# Substitutions in a minibinder against a hemerythrin domain-containing protein

The target is a hemerythrin domain-containing protein from Burkholderiaceae.

Target sequence: MNDLEDRQTTHDHGVAPSPNPTVGSTMTGATEHVREEDRARPRFAWSDDYALGHQTMDETHHEFVACVHTLLTTEDENLGSALEAFADHARRHFDEEDASMRETAYGSAGCHIDEHANVLHSLDEVRAMLAEGRTDVVRSFARALVDWFPEHVRVMDQGLARWLIQRRLGASPIVIRRRLQVAA

Starting binder: MSEREEIFEEMERIAEEMKEAKEEGDTEEVERLYRRMKELRERFESIPDEDSEELEIRYIIFRVHAMIYAH

Modelled complex:
Amino acid sequence: MNDLEDRQTTHDHGVAPSPNPTVGSTMTGATEHVREEDRARPRFAWSDDYALGHQTMDETHHEFVACVHTLLTTEDENLGSALEAFADHARRHFDEEDASMRETAYGSAGCHIDEHANVLHSLDEVRAMLAEGRTDVVRSFARALVDWFPEHVRVMDQGLARWLIQRRLGASPIVIRRRLQVAA
Amino acid sequence: MSEREEIFEEMERIAEEMKEAKEEGDTEEVERLYRRMKELRERFESIPDEDSEELEIRYIIFRVHAMIYAH
Repeated sequence: MNDLEDRQTTHDHGVAPSPNPTVGSTMTGATEHVREEDRARPRFAWSDDYALGHQTMDETHHEFVACVHTLLTTEDENLGSALEAFADHARRHFDEEDASMRETAYGSAGCHIDEHANVLHSLDEVRAMLAEGRTDVVRSFARALVDWFPEHVRVMDQGLARWLIQRRLGASPIVIRRRLQVAA
Repeated sequence: MSEREEIFEEMERIAEEMKEAKEEGDTEEVERLYRRMKELRERFESIPDEDSEELEIRYIIFRVHAMIYAH
């Protein structure tokens, strides 16, 4: 249970612009709902802290945040379409990042790709639970994404963004040839 | 407490330890915990879950963020 419980933003998310709501406090908190306080809960919004300086990733991450916000705030009858929109976005987003990591032989790709796969695996199971009427599971999934995204961006995507920017500055025909040799 | 619940609780402990190891810069410990987490997930998923929908839901949600500190 679970989301008491937060009568004001300070209970679960004490600091808005630099949210460090630990995964533990969100996932382990004994939180329950009072309807008015649920309506007043902070929405998941873009923060400049998420910006990596890579235009494509920043634009895609902006859309990710908006999709998750919709999963938190839309009415139950709209959750089906909202979850499918999120699924379409997340698959495109993760596929693009994963492809970039493979094409450039990014050294930390394996762990990063595994984490994307874990999110997509849970997404598919949440879609199945929604088909059984479990809207509460969709909301819990969205809350887990709120905890996941800032840390994933800070911990994993920042390195990837720096790597991609650096390679753009050094691109050449020799790089293409070296990539073929390394792939063997 | 079932075997699946015991494994899940261990996975939760490993996730906390991984966060701590990452904050301390202990990359060898992070890698060890990451491998241990993958082993526990395989065991958890291999055990039939016929009566524990709530545990399965908790696991599905946990999987989303379980390894964010694995780098």

Nothing here is measured at the bench: every structure and every effect on binding is a computed prediction.

## K38N and H71M

In the binder, K38 on helix 2 grazes target D114, and the terminal H71 rests against target C111, V155 and M156. Say we engineer in K38N and H71M. Gain, loss, or no real change in predicted binding?

A large loss, so we keep the starting binder. N38 has no stable partner, and M71 retains only target V155. Methionine may cover this patch less well than a ring, though either substitution could be responsible.

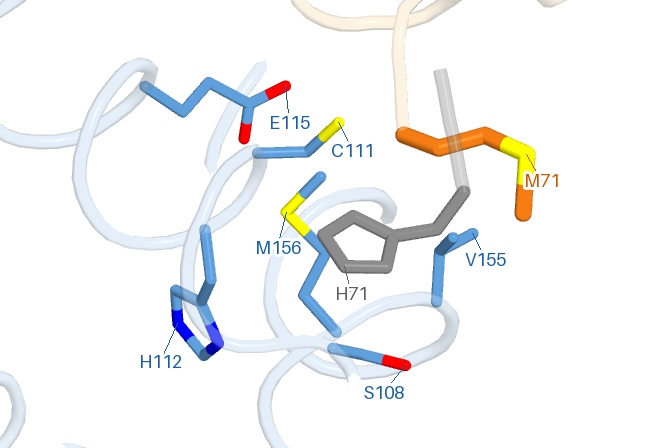
H71M near target S108, C111, H112, E115, V155 and M156, with the old side chain gray, the new one orange and target residues blue. The close-ups each come from a single predicted structure, whose polar contacts are dashed; the description keeps to bonds found in a majority of the models.

## E53R and I68T

On binder helix 3, E53 pairs with target R134 but sits near the like-charged target E132, while I68 leans on target W148 and E151. What do E53R and I68T do to predicted affinity?

They raise it greatly, and this variant becomes the working design. In a shifted pose, R53 lies against target M129 and forms a salt bridge with E132, while binder E54 takes over target R134. T68 touches target D147 and hydrogen-bonds to the backbone of W148. Binder V64 also reaches target V119, and binder H65 hydrogen-bonds to target D147. Turning repulsion into attraction plausibly helps, but the substitutions' contributions cannot be separated.

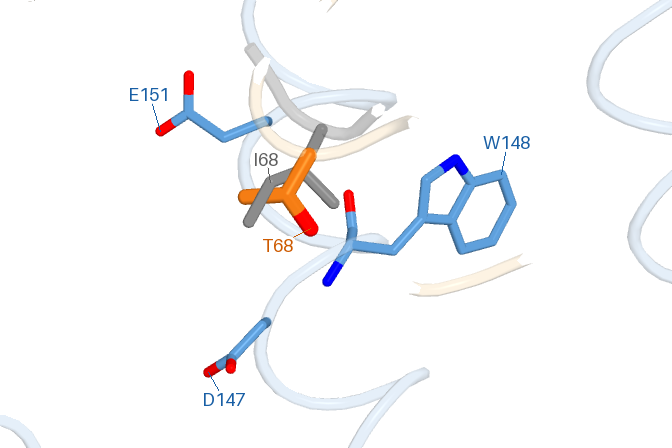
I68T beside target D147, W148 and E151, with the old binder laid onto the new pose.

## R53E and R58K

Binder R53 meets target M129 and E132, whereas R58, on the same binder helix, has no lasting contact. Is R53E with R58K a predicted upgrade?

No, a downgrade, and we discard it. E53 regains its salt bridge to target R134 but again faces target E132, and K58 touches nothing steadily. The return of like charges is the likelier cause.

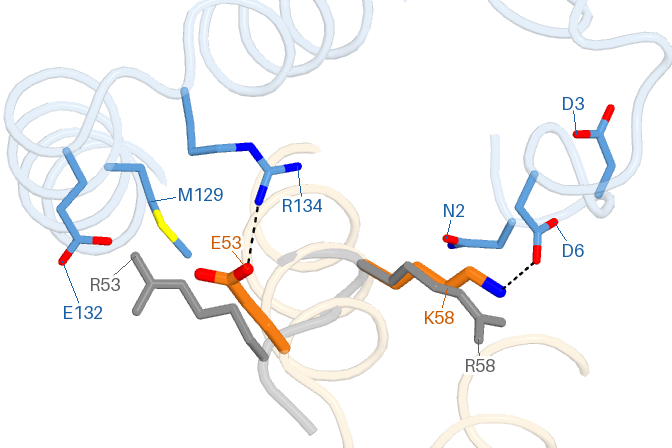
R53E and R58K, with target residues including M129, E132 and R134.

## F62A and H65E

On helix 3, binder F62 has no regular target partner, while H65 nestles against target A144 and D147, hydrogen-bonding to the latter. What happens to affinity when we introduce F62A and H65E?

Predicted affinity falls sharply, so neither stays. A62 remains unengaged, and E65 keeps only target A144. A carboxylate probably suits target D147 poorly, although losing the phenylalanine may matter too.

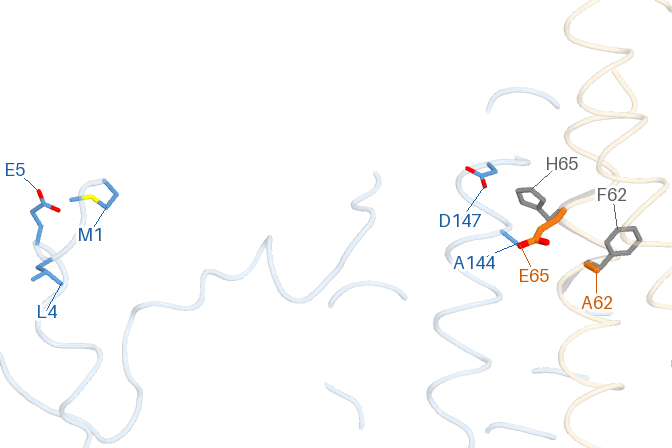
H65E and F62A, with target residues including A144 and D147.

## F62D and M67A

Unlike F62, binder M67 on helix 3 presses against the target, at E115, N118 and W148. Say we build in F62D and M67A. Should we expect a gain, a loss, or no real change in binding?

A heavy loss, and the pair is dropped. A67 reaches only target E115, and D62 finds no partner. Alanine is presumably too short to fill methionine's space, and aspartate may also unsettle the helix.

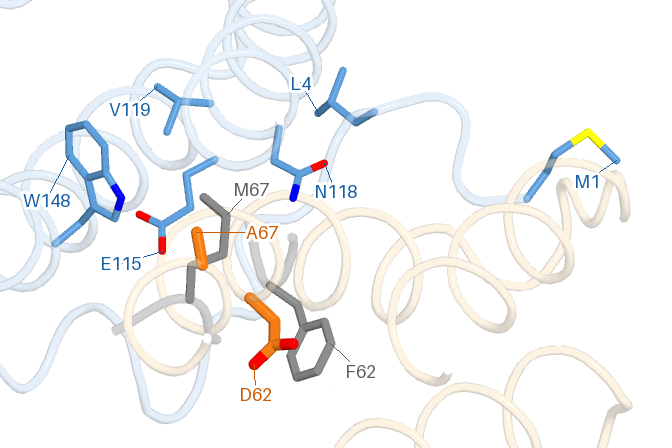
M67A and F62D, with target residues including E115, N118, V119 and W148.

## Y34F and M67R

Binder Y34 on helix 2 just brushes target E115, while binder M67 spans target E115, N118 and W148. What do Y34F and M67R do to modelled affinity?

They reduce it greatly, leaving the working design unchanged. F34 skims target D114, and R67 lies along target W148 and E151, leaving E115 and N118. Binder K22 loses its salt bridge to target E151. Despite the nearby acids, position 67 may prefer an uncharged chain.

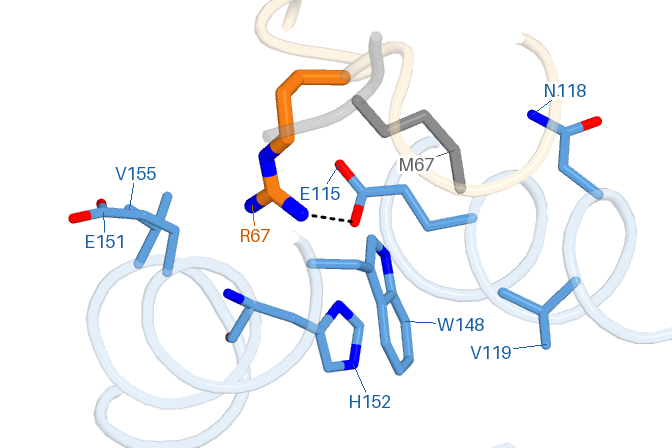
M67R among target E115, N118, V119, W148, E151, H152 and V155.

## E12D and I57E

Binder E12 on helix 1 makes no stable contact, and I57 on helix 3 sits against target M129 and V137. Are E12D and I57E an upgrade?

No, a predicted downgrade, so both are left behind. D12 stays uninvolved. E57 keeps the isoleucine's neighbours and pairs with target R134, but binder E54 loses that partner. The variant seems merely to trade salt bridges while putting charge on a hydrophobic patch.

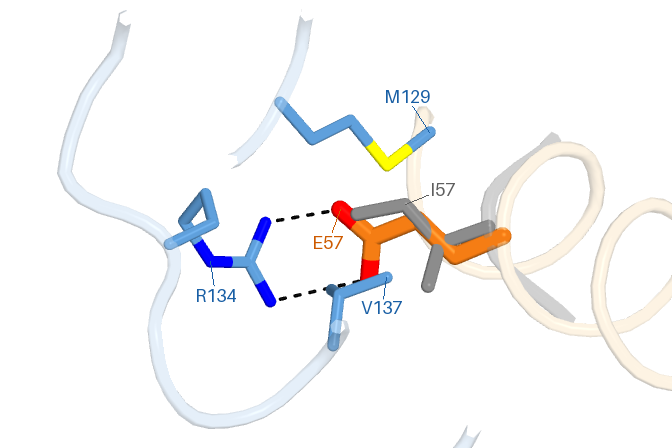
I57E beside target M129, R134 and V137.

## E45Y and A66S

Binder E45 on helix 2 lightly touches target H121, and binder A66 on helix 3 has no steady partner. What happens to computed affinity with E45Y and A66S?

It falls a long way, and neither is kept. Y45 settles against target H121, S66 makes no lasting contact, and the pose moves. The contacts do not explain this loss.

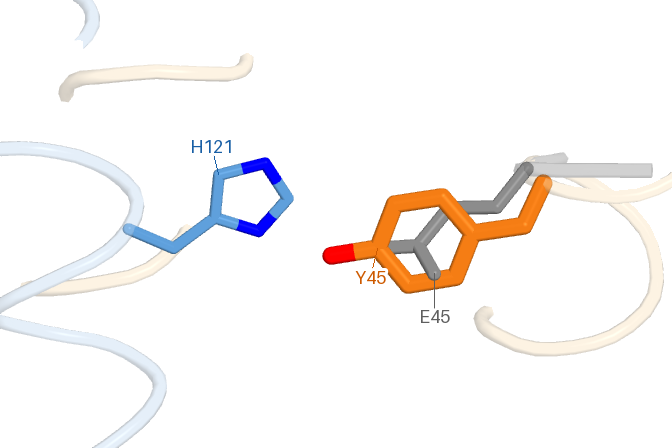
E45Y near target H121, with the old binder superimposed on the new pose.

## M67K and H71N

Binder M67 covers target E115, N118 and W148, while binder H71 now hydrogen-bonds to target E115 and rests on V155 and M156. Suppose we make M67K and H71N. Gain, loss, or no real change?

A large predicted loss, so the working design stands. K67 only grazes target E115, and N71 has no stable contact. This end of the binder appears to need the packing that these polar replacements give up.

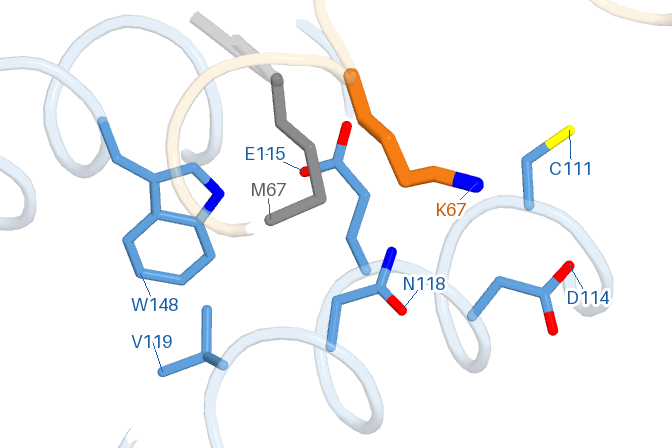
M67K among target C111, D114, E115, N118, V119 and W148.

## E16A and E54W

Binder E16 on helix 1 has no regular partner, but E54 on helix 3 forms a salt bridge with target R134. What do E16A and E54W do to expected affinity?

They reduce it steeply and are discarded. Neither new residue engages the target, and binder V64, H65 and T68 each lose some packing as the pose moves. The salt bridge may help hold the whole helix in position.

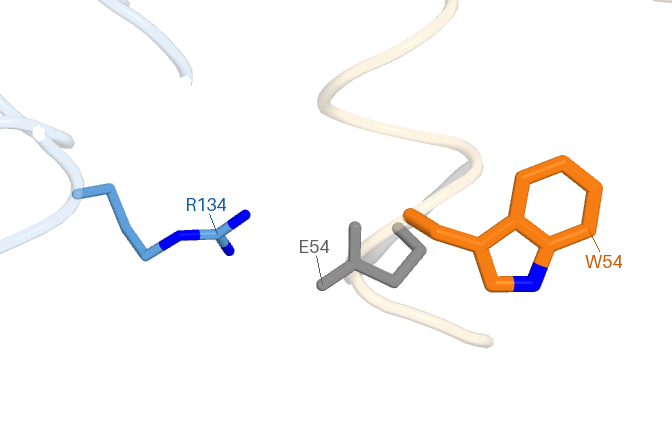
E54W beside target R134.

## E54D and A70G

Binder E54 reaches target R134, and A70, in the binder's terminal loop, brushes target E115. Is shortening both, with E54D and A70G, a predicted upgrade?

No, a downgrade, and we set it aside. Neither replacement holds a contact, and binder V64 trades target V119 and W148 for L145. Aspartate keeps the charge but apparently lacks the reach, while glycine may loosen the terminus.

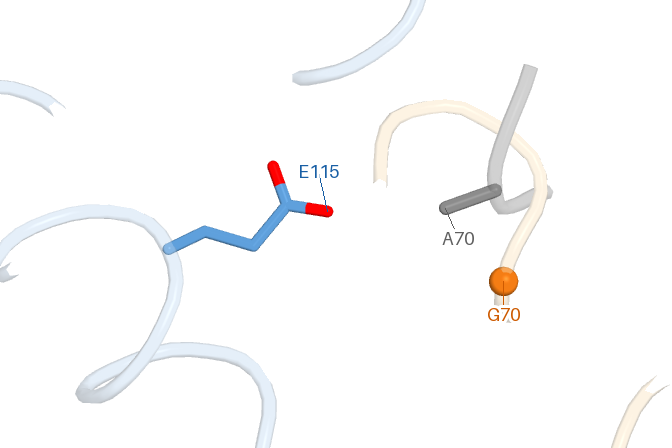
A70G beside target E115.

## F62V and A70Y

Binder F62 has no firm target contact, and binder A70 only skims target E115. What happens to affinity when F62V and A70Y go in?

Predicted affinity falls sharply, and the variant is rejected. Its placement on the target is too uncertain for contacts to be read. Tyrosine might crowd the interface, or valine might weaken helix 3, but both ideas are conjecture.

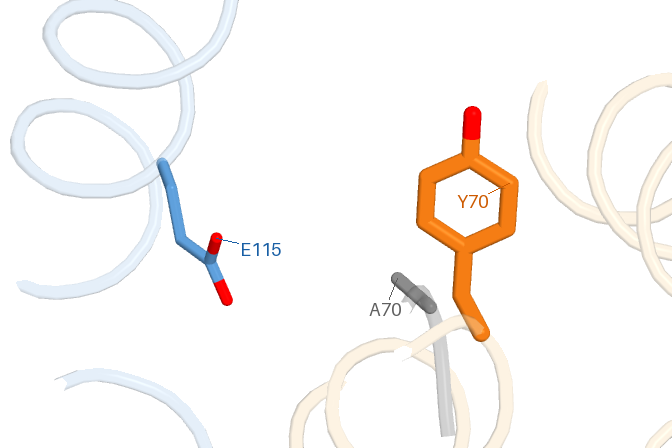
A70Y with target E115.

## A15K and R41Q

Binder A15 on helix 1 has no lasting contact, and R41 on helix 2 just reaches target N118. Say we engineer in A15K and R41Q. Gain, loss, or no real change in modelled binding?

A gain, and this variant becomes the working design. The pose shifts, yet neither K15 nor Q41 steadily touches the target. The contacts offer no explanation, and neither substitution can be credited alone.

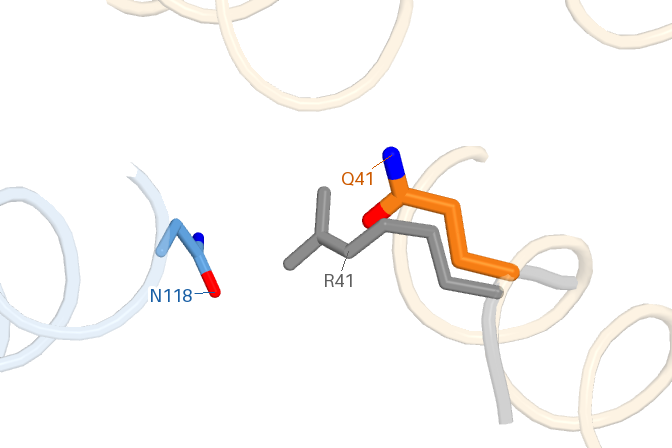
R41Q near target N118.

## R53K and R63Y

Binder R53 engages target M129 and E132. Binder R63, also on helix 3, lies against target N118 and H121, hydrogen-bonds to S122 and pairs with E125. What do R53K and R63Y do to predicted affinity?

They reduce it drastically, so both arginines stay. No reliable pose emerges. Tyrosine cannot replace the salt bridge to target E125, which is one plausible cause, though the lysine may contribute.

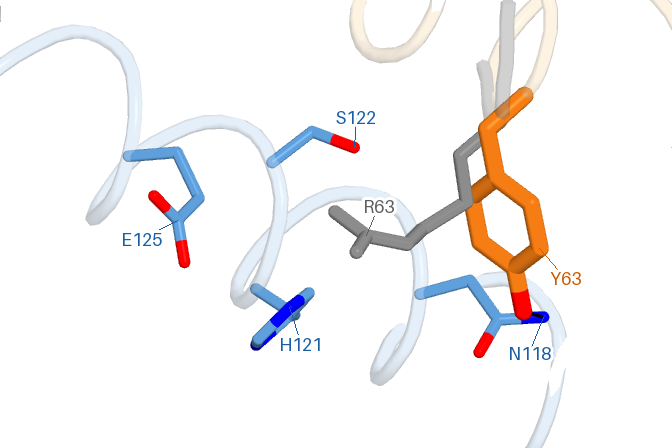
R63Y with target N118, H121, S122 and E125.

## R53N and H71L

Binder R53 holds target M129 and E132 at one end of the interface, and binder H71 holds target E115, V155 and M156 at the other. Are R53N and H71L an upgrade?

No, a major predicted downgrade, which we drop. N53 disengages, and L71 settles on target S108, C111 and M156 without the hydrogen bond to E115. The new packing probably cannot repay the polar interactions lost at both ends.

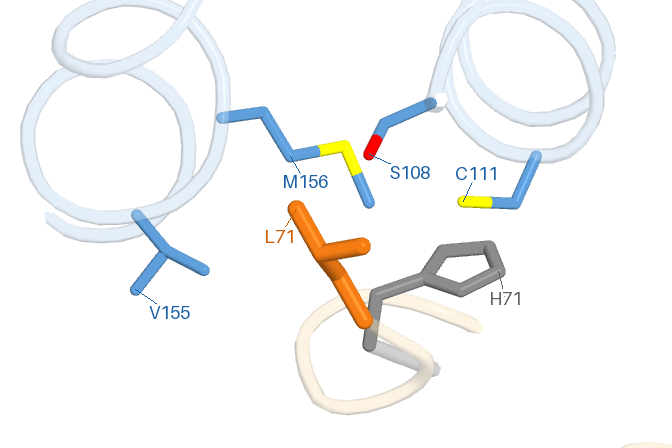
H71L near target S108, C111, V155 and M156, with the old binder overlaid on the new pose.

## E24R and E29R

Binder E24 on helix 1 and E29 on helix 2 both lack stable target contacts. What happens to affinity when E24R and E29R reverse their charges?

Predicted affinity holds about steady, and the working design keeps its glutamates. Neither arginine finds a target partner, which is presumably why the reversal matters so little.

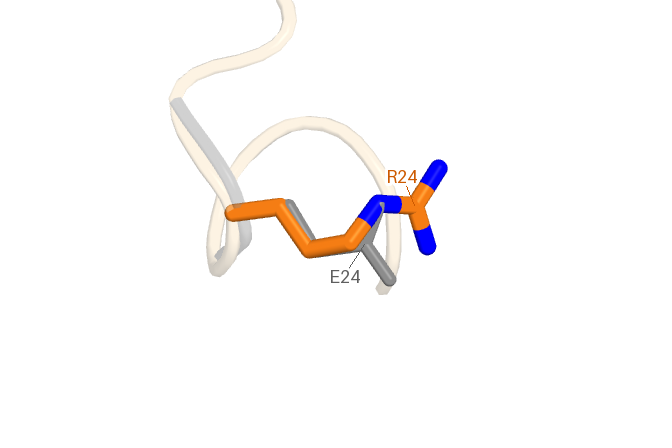
E24R, with the old binder laid onto the new pose and no target residue near enough to draw.

## E54I and R63K

Binder E54 pairs with target R134, and binder R63 ties together target N118, H121, S122 and E125. Suppose we introduce E54I and R63K. Gain, loss, or no real change in computed binding?

A large loss, so neither is adopted, and there is no trustworthy pose to inspect. Isoleucine cannot form a salt bridge, and lysine may not reproduce arginine's reach and hydrogen bonding. Either could account for the result.

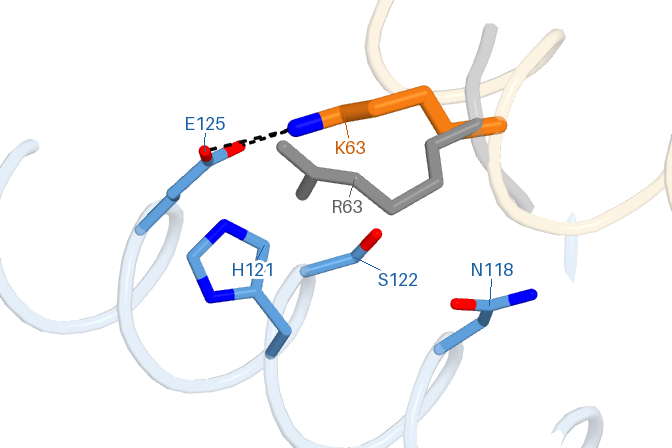
R63K with target N118, H121, S122 and E125.

## What this target wants from a binder

The best design overall carries A15K, R41Q, E53R and I68T. It is predicted to bind far better than the starting binder, with a confidently modelled interface.

Final binder: MSEREEIFEEMERIKEEMKEAKEEGDTEEVERLYRRMKELQERFESIPDEDSRELEIRYIIFRVHAMTYAH

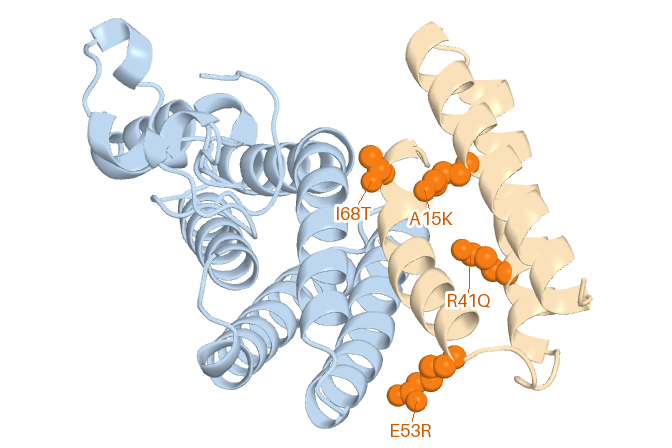
The whole final complex, with the target pale blue, the binder pale orange and side chains that differ from the start as orange spheres.

The predictions favor an interface carried by binder helix 3, with a hydrophobic middle. Binder I57 covers target M129 and V137, I60 meets target S122 and E125, I61 meets target S140 and F141, and V64 sits among target V119, F141, A144 and W148. Of these, only I57 is tested by substitution. A long, uncharged side chain such as methionine appears to suit binder position 67.

Around that middle, they favor matched charges with enough reach: binder R53 for target E132, E54 for target R134, and R63 for target E125. Toward the terminus, they favor side chains that both pack and hydrogen-bond: binder H65 and T68 by target D147 and W148, and binder H71 by target E115, V155 and M156.

They disfavor acids at binder positions 53, 57 and 65, a small or charged residue at 67, and replacement of E54, R63 or H71. Every variant lacking binder F62 also fares much worse, although that residue has no steady target partner. Since all the substitutions come in pairs, each preference at a single position remains an inference.